# Mutating a nanobody against an FeoC-like transcriptional regulator

The target is an FeoC-like transcriptional regulator from Chromatiaceae, possibly a single domain of it. The site spans parts of its helices, strands and loops, and the binder is a 119-residue nanobody.

Target sequence: MLADVRAYLRERPLASLQDIALHLKVPPEVAQELCAVWVRKGRAERIDCASGCANCQLCQGPPAELYRWRD

Starting binder: EVQLLESGGGLVQPGGSLRLSCAASGRTISKYIMAWFRQAPGKERELVSEIEPNGKTDYADSVKGRFTISRDNSKNTLYLQMNSLKPEDTAVYYCNALQVRGGRTTQYWGQGTLVTVSS

Predicted structure:
């Protein structure tokens, strides 16, 4: 599961939690926990598209929880 | 929807320079995250550089200081200026466009352009 998250994130500049959960075929809560492991290790970055977010230009629509792989 | 066509690849000596272009059609790329990836024979495809709609850029450590990503929205074209090329930069380089909409992402790939750095 963790290696699947790494492989998925490395194949794109950015991924949404929804897309990660769909790819892994797990509930978003499980995908979020897996992503949090990589973020805590400093290997992934969480980006939130919400009001006041510096990266709000990335998101066209509702708030989204995004992840980016960091080597 | 979005079609991406890379050009500018070729054979170059170590220390040389190349400029890759990625012409986009179908939609304007001004609101997309644009990126260059590369894949060397027998290796995983890796992110080389990206540029966000606001102009923020990022680079893989292996190319930082040597490569420059840029975008010309009036020509709907993404560029990668590659200086001080090394044999380890040999790979097929791919253009990528990514859009985030409604909590989903849509990704478009070009066909790639080959860069060979050989003495």
């Amino acid at each position: 599961m963790l290696a699947d998250v790494r492989a998925y994130l490395r194949e794109r500049p950015l991924a949404s939690l929804q897309d990660i959960a769909l790819h892994l075929k797990v509930p978003p809560e499980v995908a979020q926990e897996l992503c949090a492991v990589w973020v805590r290790k400093g290997r992934a970055e969480r980006i939130d598209c919400a009001s006041g977010c510096a990266n709000c230009q990335l998101c066209q629509g509702p708030p989204a929880e995004l992840y980016r792989w960091r080597d | 929807e979005v079609q991406l066509l890379e050009s500018g690849g070729g054979l170059v000596q170590p220390g040389g320079s190349l400029r890759l272009s990625c012409a986009a059609s179908g939609r304007t790329i001004s609101k997309y995250i644009m990126a260059w990836f590369r894949q060397a024979p027998g290796k995983e495809r890796e992110l080389v550089s990206e540029i966000e709609p606001n102009g923020k850029t990022d680079y893989a450590d292996s190319v930082k200081g040597r490569f420059t990503i840029s975008r010309d929205n009036s020509k709907n074209t993404l560029y990668l200026q590659m200086n001080s090329l090394k044999p380890e930069d040999t790979a097929v380089y791919y253009c990528n466009a990514l859009q985030v909409r409604g909590g989903r992402t849509t990704q478009y790939w070009g066909q790639g352009t080959l860069v060979t750095v050989s003495s």

All structures and outcomes here are model predictions, and none is an experimental result. Residues are numbered sequentially along each chain, not by an antibody scheme.

Initially, the binder's CDR1 and neighboring framework lie against target residues Glu11 to Leu14. CDR2 faces target Leu58 and Arg68, while CDR3 reaches target Ser16, Gln18, Asp19 and Leu22. Each step mutates the template, meaning the best binder so far, and is judged against it.

## Step 1: Asp58Ile

Asp58, in CDR2, only grazes target Arg70. Replacing it with isoleucine likely makes a tighter binder, and the variant becomes the template.

Ile58 packs against target Arg68, and binder Val100 gains contact with target Leu58. Arginine has a hydrocarbon stem beneath its charged tip, which may explain why a nonpolar neighbor suits it.

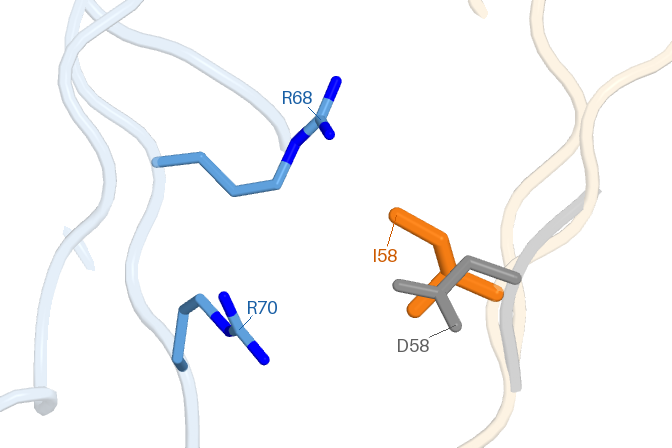
Asp58Ile beside target Arg68 and Arg70, with the old side chain in gray, the new one in orange and target residues in blue. Only one of the repeated predictions is pictured each time, with dashes for its possible hydrogen bonds; only those that persist from model to model count as bonds in the text.

## Step 2: Pro53Ser, Gly102Phe and Gly103Thr

Pro53 in CDR2 brushes target Gln57 and Leu58. In CDR3, Gly102 lightly touches target Gln18, Gln60 and Pro62, and the Gly103 backbone hydrogen-bonds to target Ser16. Together, the mutations make for an essentially unchanged binder in the prediction, so the template stays.

Ser53 and Phe102 make only glancing contacts. Thr103 keeps the backbone bond and adds packing and a hydrogen bond with target Gln18, while binder Gln107 bonds to the backbone of target Glu11. However, binder Val100 loses its backbone bond to target Gln60, so gains and losses may cancel.

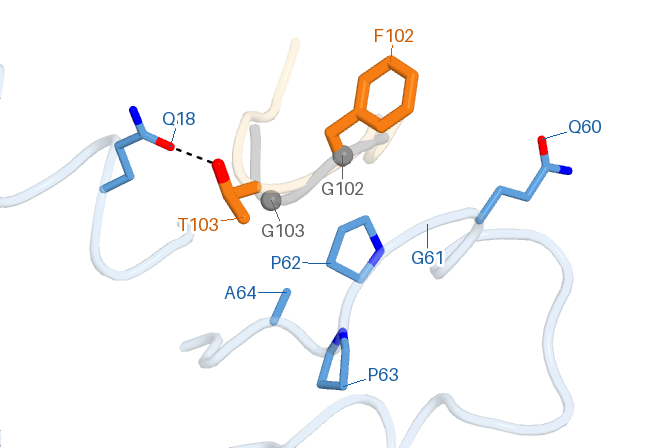
Gly103Thr and Gly102Phe with target Gln18 and Gln60 through Ala64.

## Step 3: Ser30Ala, Glu52Asp and Ile58Val

Ser30 in CDR1 has no stable contact. Glu52 in CDR2 rests on target Leu58 and forms a salt bridge with target Arg68, against which Ile58 packs. The combined change seems to hurt predicted binding and is dropped.

Ala30 remains out of contact. Asp52 loses the bridge, and both it and Val58 only skim their partners, although binder Pro53 now packs on target Leu58. Shortening two contacting side chains is a plausible cause, but their effects cannot be separated.

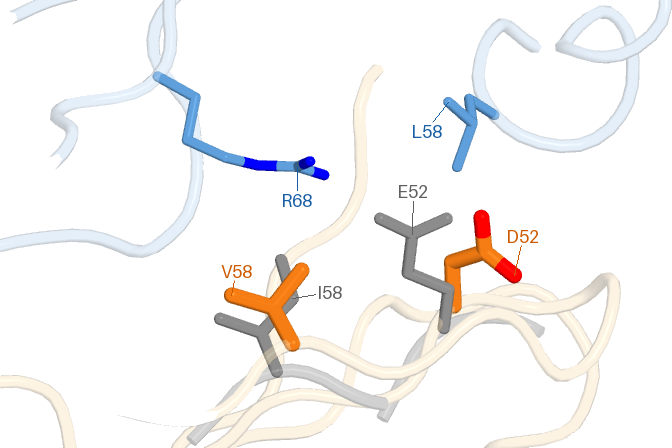
Glu52Asp and Ile58Val with target Leu58 and Arg68.

## Step 4: Thr105Asn

Thr105, in CDR3, hydrogen-bonds to target Asp19 through both backbone and side chain. In this model, asparagine appears to leave the binder far worse at binding, and threonine is kept.

The variant has no reliably predicted position on the target, so its contacts cannot be read. Asparagine can also donate hydrogen bonds, but perhaps not with the geometry of threonine's hydroxyl.

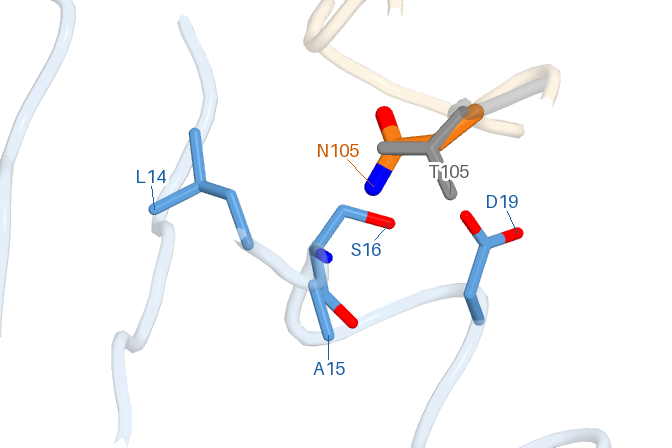
Thr105Asn laid onto the template's pose, near target Leu14, Ala15, Ser16 and Asp19.

## Step 5: Glu52Tyr

Glu52 contacts target Leu58 and pairs with target Arg68. The tyrosine variant is predicted to be better able to bind, and it becomes the template.

Tyr52 gives up the salt bridge but still packs on target Leu58. Binder Glu50 gains contact with target Pro13, and binder Lys56 no longer sits close to the like-charged target Arg68. A broad ring against leucine, along with reduced repulsion, may outweigh the lost charge pair.

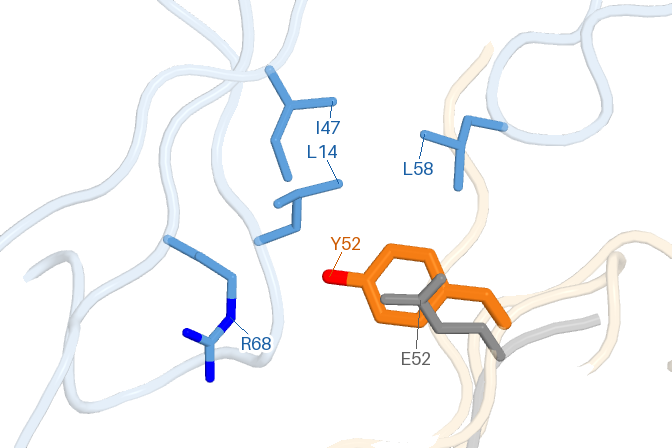
Glu52Tyr among target Leu14, Ile47, Leu58 and Arg68.

## Step 6: Ile58Ala

Ile58 lies against target Arg68. Trimming it to alanine likely makes a much looser binder than the template, so isoleucine stays.

Ala58 scarcely reaches the arginine. Binder Glu50 also loses its packing on target Pro13, as does binder Val100 on target Cys59. Nonpolar character alone seems insufficient without the bulk to span the gap.

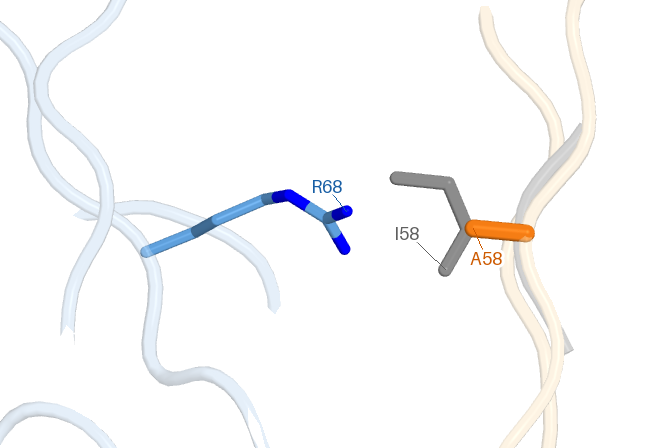
Ile58Ala beside target Arg68.

## Step 7: Arg104Trp

Arg104, in CDR3, packs along target Gln18 and Leu22 and forms a salt bridge with target Asp19. Tryptophan makes for a binder of about the same predicted strength, and the template retains arginine.

Trp104 packs against all three of these helix residues. Its large ring apparently compensates for the missing salt bridge, suggesting that positive charge is dispensable here.

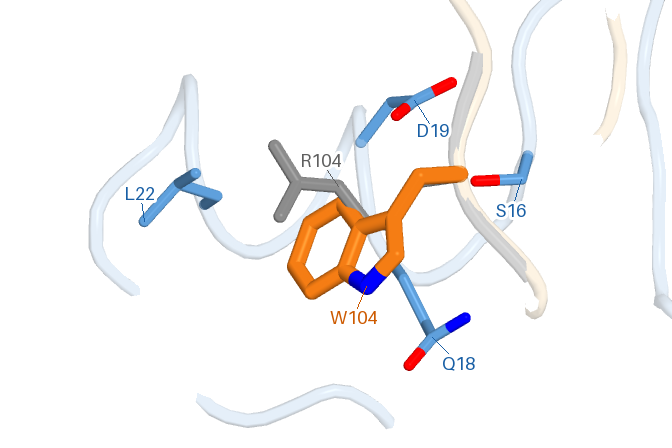
Arg104Trp with target Ser16, Gln18, Asp19 and Leu22.

## Step 8: Tyr52Leu

Tyr52 rests on target Leu58. The change to leucine seems to hurt modelled binding and is not kept.

Leu52 packs on the same residue, so the contacts do not explain the difference. Tyrosine's larger, flatter surface may simply fit better.

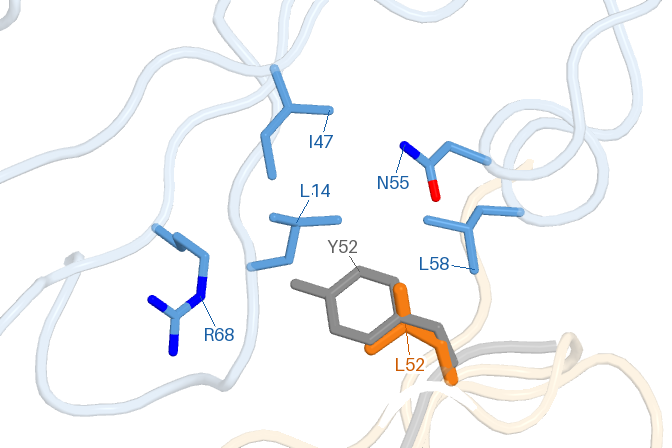
Tyr52Leu among target Leu14, Ile47, Asn55, Leu58 and Arg68.

## Step 9: Arg104Gly

Arg104 spans target Gln18, Asp19 and Leu22. In this model, glycine appears to leave the binder much worse at binding, and the template is unchanged.

Gly104 only brushes target Ser16, Gln18 and Asp19. Removing the side chain sacrifices both packing and the salt bridge, and may also make the loop more flexible.

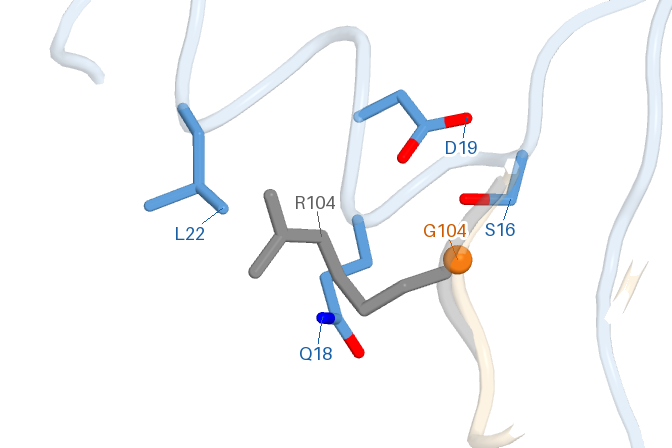
Arg104Gly with target Ser16, Gln18, Asp19 and Leu22.

## Step 10: Gln99Asp

Gln99, in CDR3, makes only light contact with target Gln60. The aspartate variant is predicted to be far less able to bind and is discarded.

Asp99 has no lasting contact, and neighboring Val100 loses its packing on target Cys59, although binder Glu44 gains a salt bridge with target Arg6. These shifts hardly explain so large a decline. The new charge may disturb the shape of CDR3.

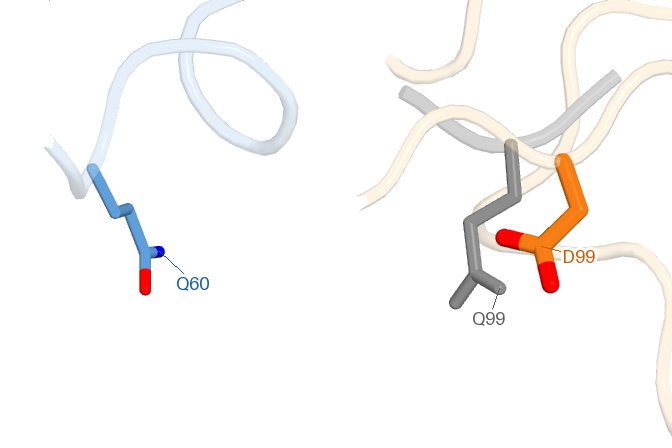
Gln99Asp near target Gln60.

## Step 11: Lys31Gly, Lys56Ile and Ile58Asp

Lys31 in CDR1 grazes target Gln57 and Gln60, Lys56 in CDR2 grazes target Glu45, and Ile58 packs on target Arg68. Together, these mutations likely make a much looser binder, and none is retained.

Gly31 has no stable contact, and Ile56 brushes target Asn55. Asp58 packs on target Arg68 and forms salt bridges with it and target Arg70, while binder Glu44 pairs with target Arg6. Against that, binder Glu46 approaches the like-charged target Asp71, and packing on target Pro13 and Cys59 diminishes. No single mutation can be blamed, but extra salt bridges evidently do not guarantee a better prediction.

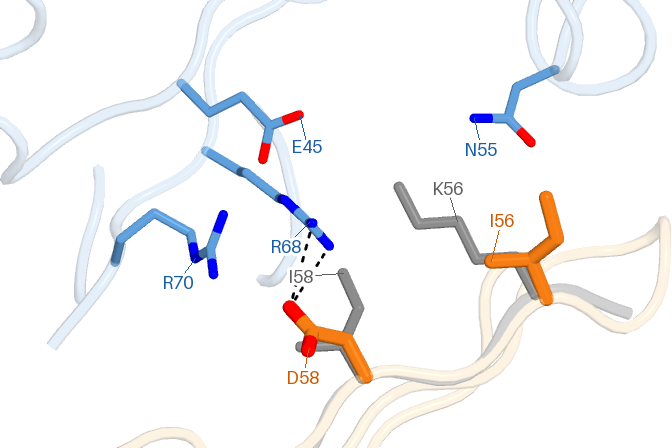
Ile58Asp and Lys56Ile with target Glu45, Asn55, Arg68 and Arg70.

## Step 12: Arg104His

Arg104 pairs with target Asp19 and covers target Gln18 and Leu22. Histidine makes for a worse predicted binder, so arginine remains.

His104 hydrogen-bonds to target Asp19 but loses the helix packing, and binder Val100 loses its hold on target Cys59. This ring is probably too small to do what tryptophan does.

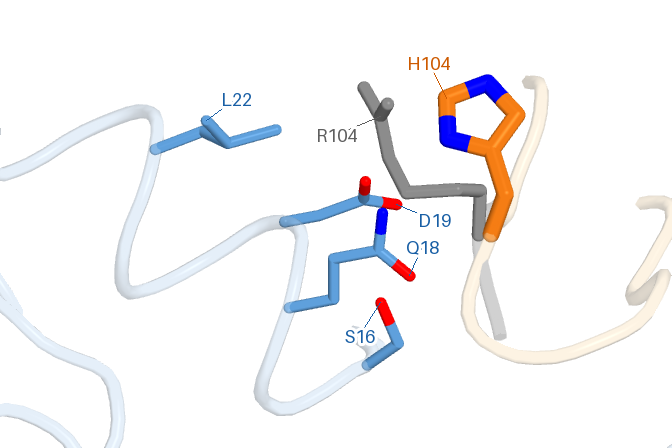
Arg104His with target Ser16, Gln18, Asp19 and Leu22.

## Step 13: Ala35Pro

Ala35, at the end of CDR1, lightly touches target Pro13. The change to proline seems to hurt predicted binding severely and is dropped.

Pro35 packs on target Pro13, but binder Glu50 no longer does, and binder Ile58 loses its packing on target Arg68. Proline restricts the backbone and lacks an amide hydrogen, so it may distort the strand that helps support these residues.

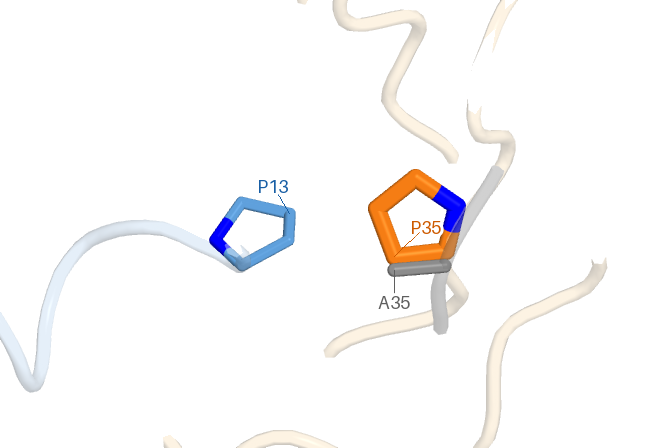
Ala35Pro beside target Pro13.

## Step 14: Arg104Lys

Arg104 contacts target Gln18, Asp19 and Leu22. In this model, lysine appears to leave the binder worse at binding, and it is not adopted.

Lys104 packs only on target Gln18 and, despite its charge, forms no salt bridge. Arginine and tryptophan both reach target Leu22, whereas glycine, histidine and lysine do not, which suggests that coverage of the helix matters most.

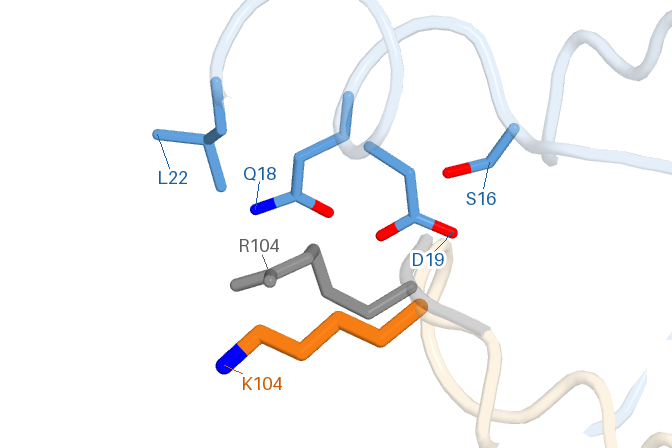
Arg104Lys with target Ser16, Gln18, Asp19 and Leu22.

## Step 15: Thr105Asn

This mutation now meets the Tyr52 template, where Thr105 packs on target Ala15 as well as bonding to target Asp19. The variant is predicted to be far less able to bind, and threonine stays.

Once more, the binder cannot be placed with confidence. The repeated result suggests that threonine's fit beside target Asp19 helps anchor the complex.

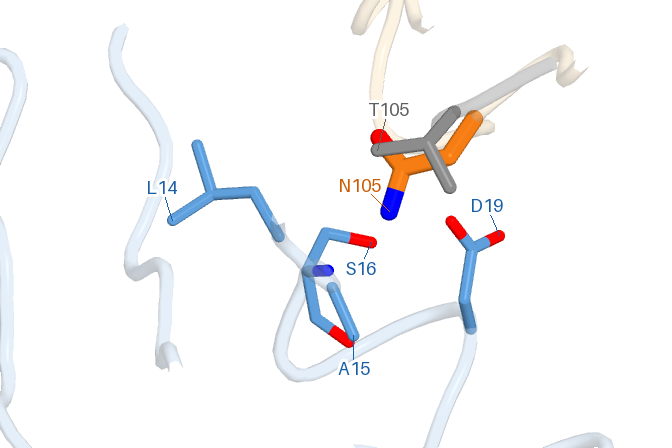
Thr105Asn superimposed on the template's pose, with target Leu14, Ala15, Ser16 and Asp19.

## Step 16: Ile33Leu, Glu50Asp and Gly103Gln

Ile33 in CDR1 packs on target Leu14 and Leu58. Glu50 in CDR2 contacts target Pro13 and pairs with target Arg68, while the Gly103 backbone bonds to target Ser16. The three mutations likely make a tighter binder, which becomes the template.

Leu33 adds target Pro13 to its contacts, and Asp50 keeps the salt bridge but no longer packs on that proline. Gln103 preserves the backbone bond, packs on target Gln18 and Ala64, and hydrogen-bonds to the backbone of target Pro62 and Pro63. Binder Tyr52 also gains a hydrogen bond to target Arg68. Glutamine's reach is an appealing explanation, but the credit belongs to the set.

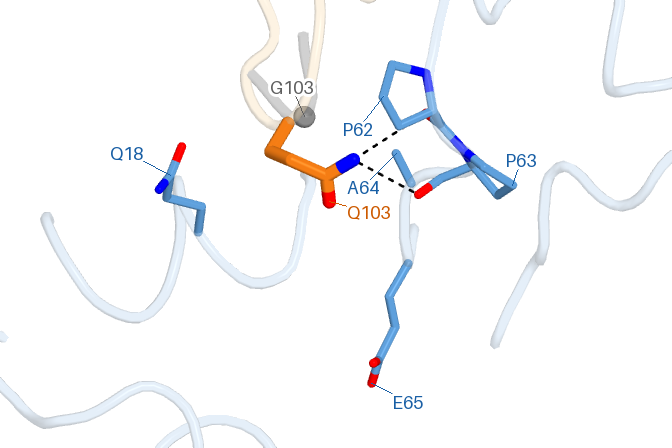
Gly103Gln with target Gln18 and Pro62 through Glu65.

## Step 17: Ile58Arg, Leu98Phe and Gly102Val

Ile58 packs on target Arg68. In CDR3, Leu98 rests on target Pro13 and Leu14, and Gly102 skims target Pro62 and Ala64. These mutations make for a far worse predicted binder, and the template stands.

Arg58 bonds to the backbone of target Pro13 and Trp69, but packs its positive charge against target Arg68. Phe98 additionally reaches target Leu58, while Val102 remains peripheral. Despite added packing by binder Tyr52 and Arg104, Asp50 loses its salt bridge, and Ala35 and Gln103 lose packing on target Pro13 and Gln18, respectively. Repulsion or crowding may be responsible, though neither is isolated.

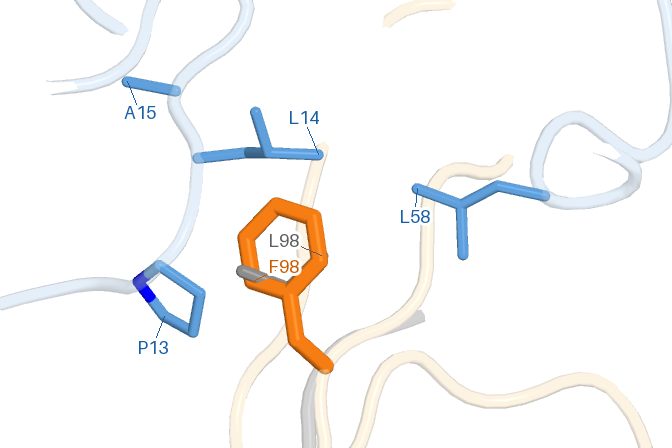
Leu98Phe with target Pro13, Leu14, Ala15 and Leu58.

## The resulting design

The best design comes from step 16 and carries Ile33Leu, Glu50Asp, Glu52Tyr, Asp58Ile and Gly103Gln. It is predicted to bind far better than the starting nanobody, with a confidently modelled interface.

Final binder: EVQLLESGGGLVQPGGSLRLSCAASGRTISKYLMAWFRQAPGKERELVSDIYPNGKTIYADSVKGRFTISRDNSKNTLYLQMNSLKPEDTAVYYCNALQVRGQRTTQYWGQGTLVTVSS

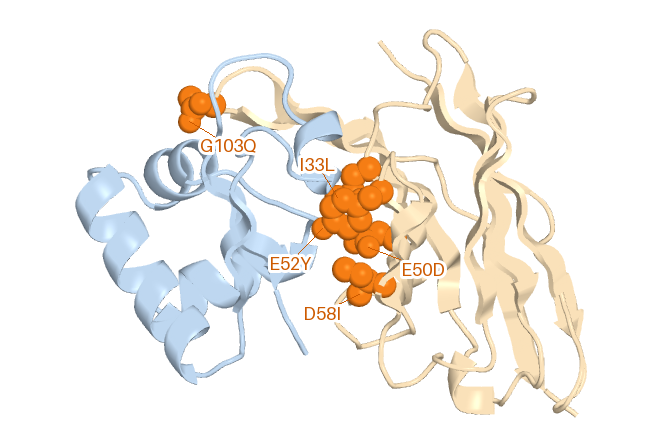
The final complex, with the target in pale blue, the binder in pale orange and side chains that differ from the start as orange spheres.

## What this target wants from a binder

The predictions favor nonpolar coverage of target Pro13, Leu14 and Leu58, shared among binder Leu33, Ala35, Phe37, Tyr52, Leu98 and Val100. Around target Arg68, they favor a bulky nonpolar isoleucine at binder position 58 and tyrosine at 52, with an acid at 50 supplying the salt bridge. Binder Glu44 provides another bridge, to target Arg10.

Along the target helix bearing Asp19, they favor threonine at binder position 105 and a large side chain at 104, either arginine or tryptophan, that reaches target Leu22. Glutamine at 103 links this region to target Pro62 through Ala64, although it is supported only in combination.

The predictions argue against shrinking binder positions 58 or 104, and against lysine at 104, leucine at 52, proline at 35, aspartate at 99 and asparagine at 105. More tentatively, they discourage either charge at 58. Overall, they favor side chains that fill the available space while preserving neighboring contacts.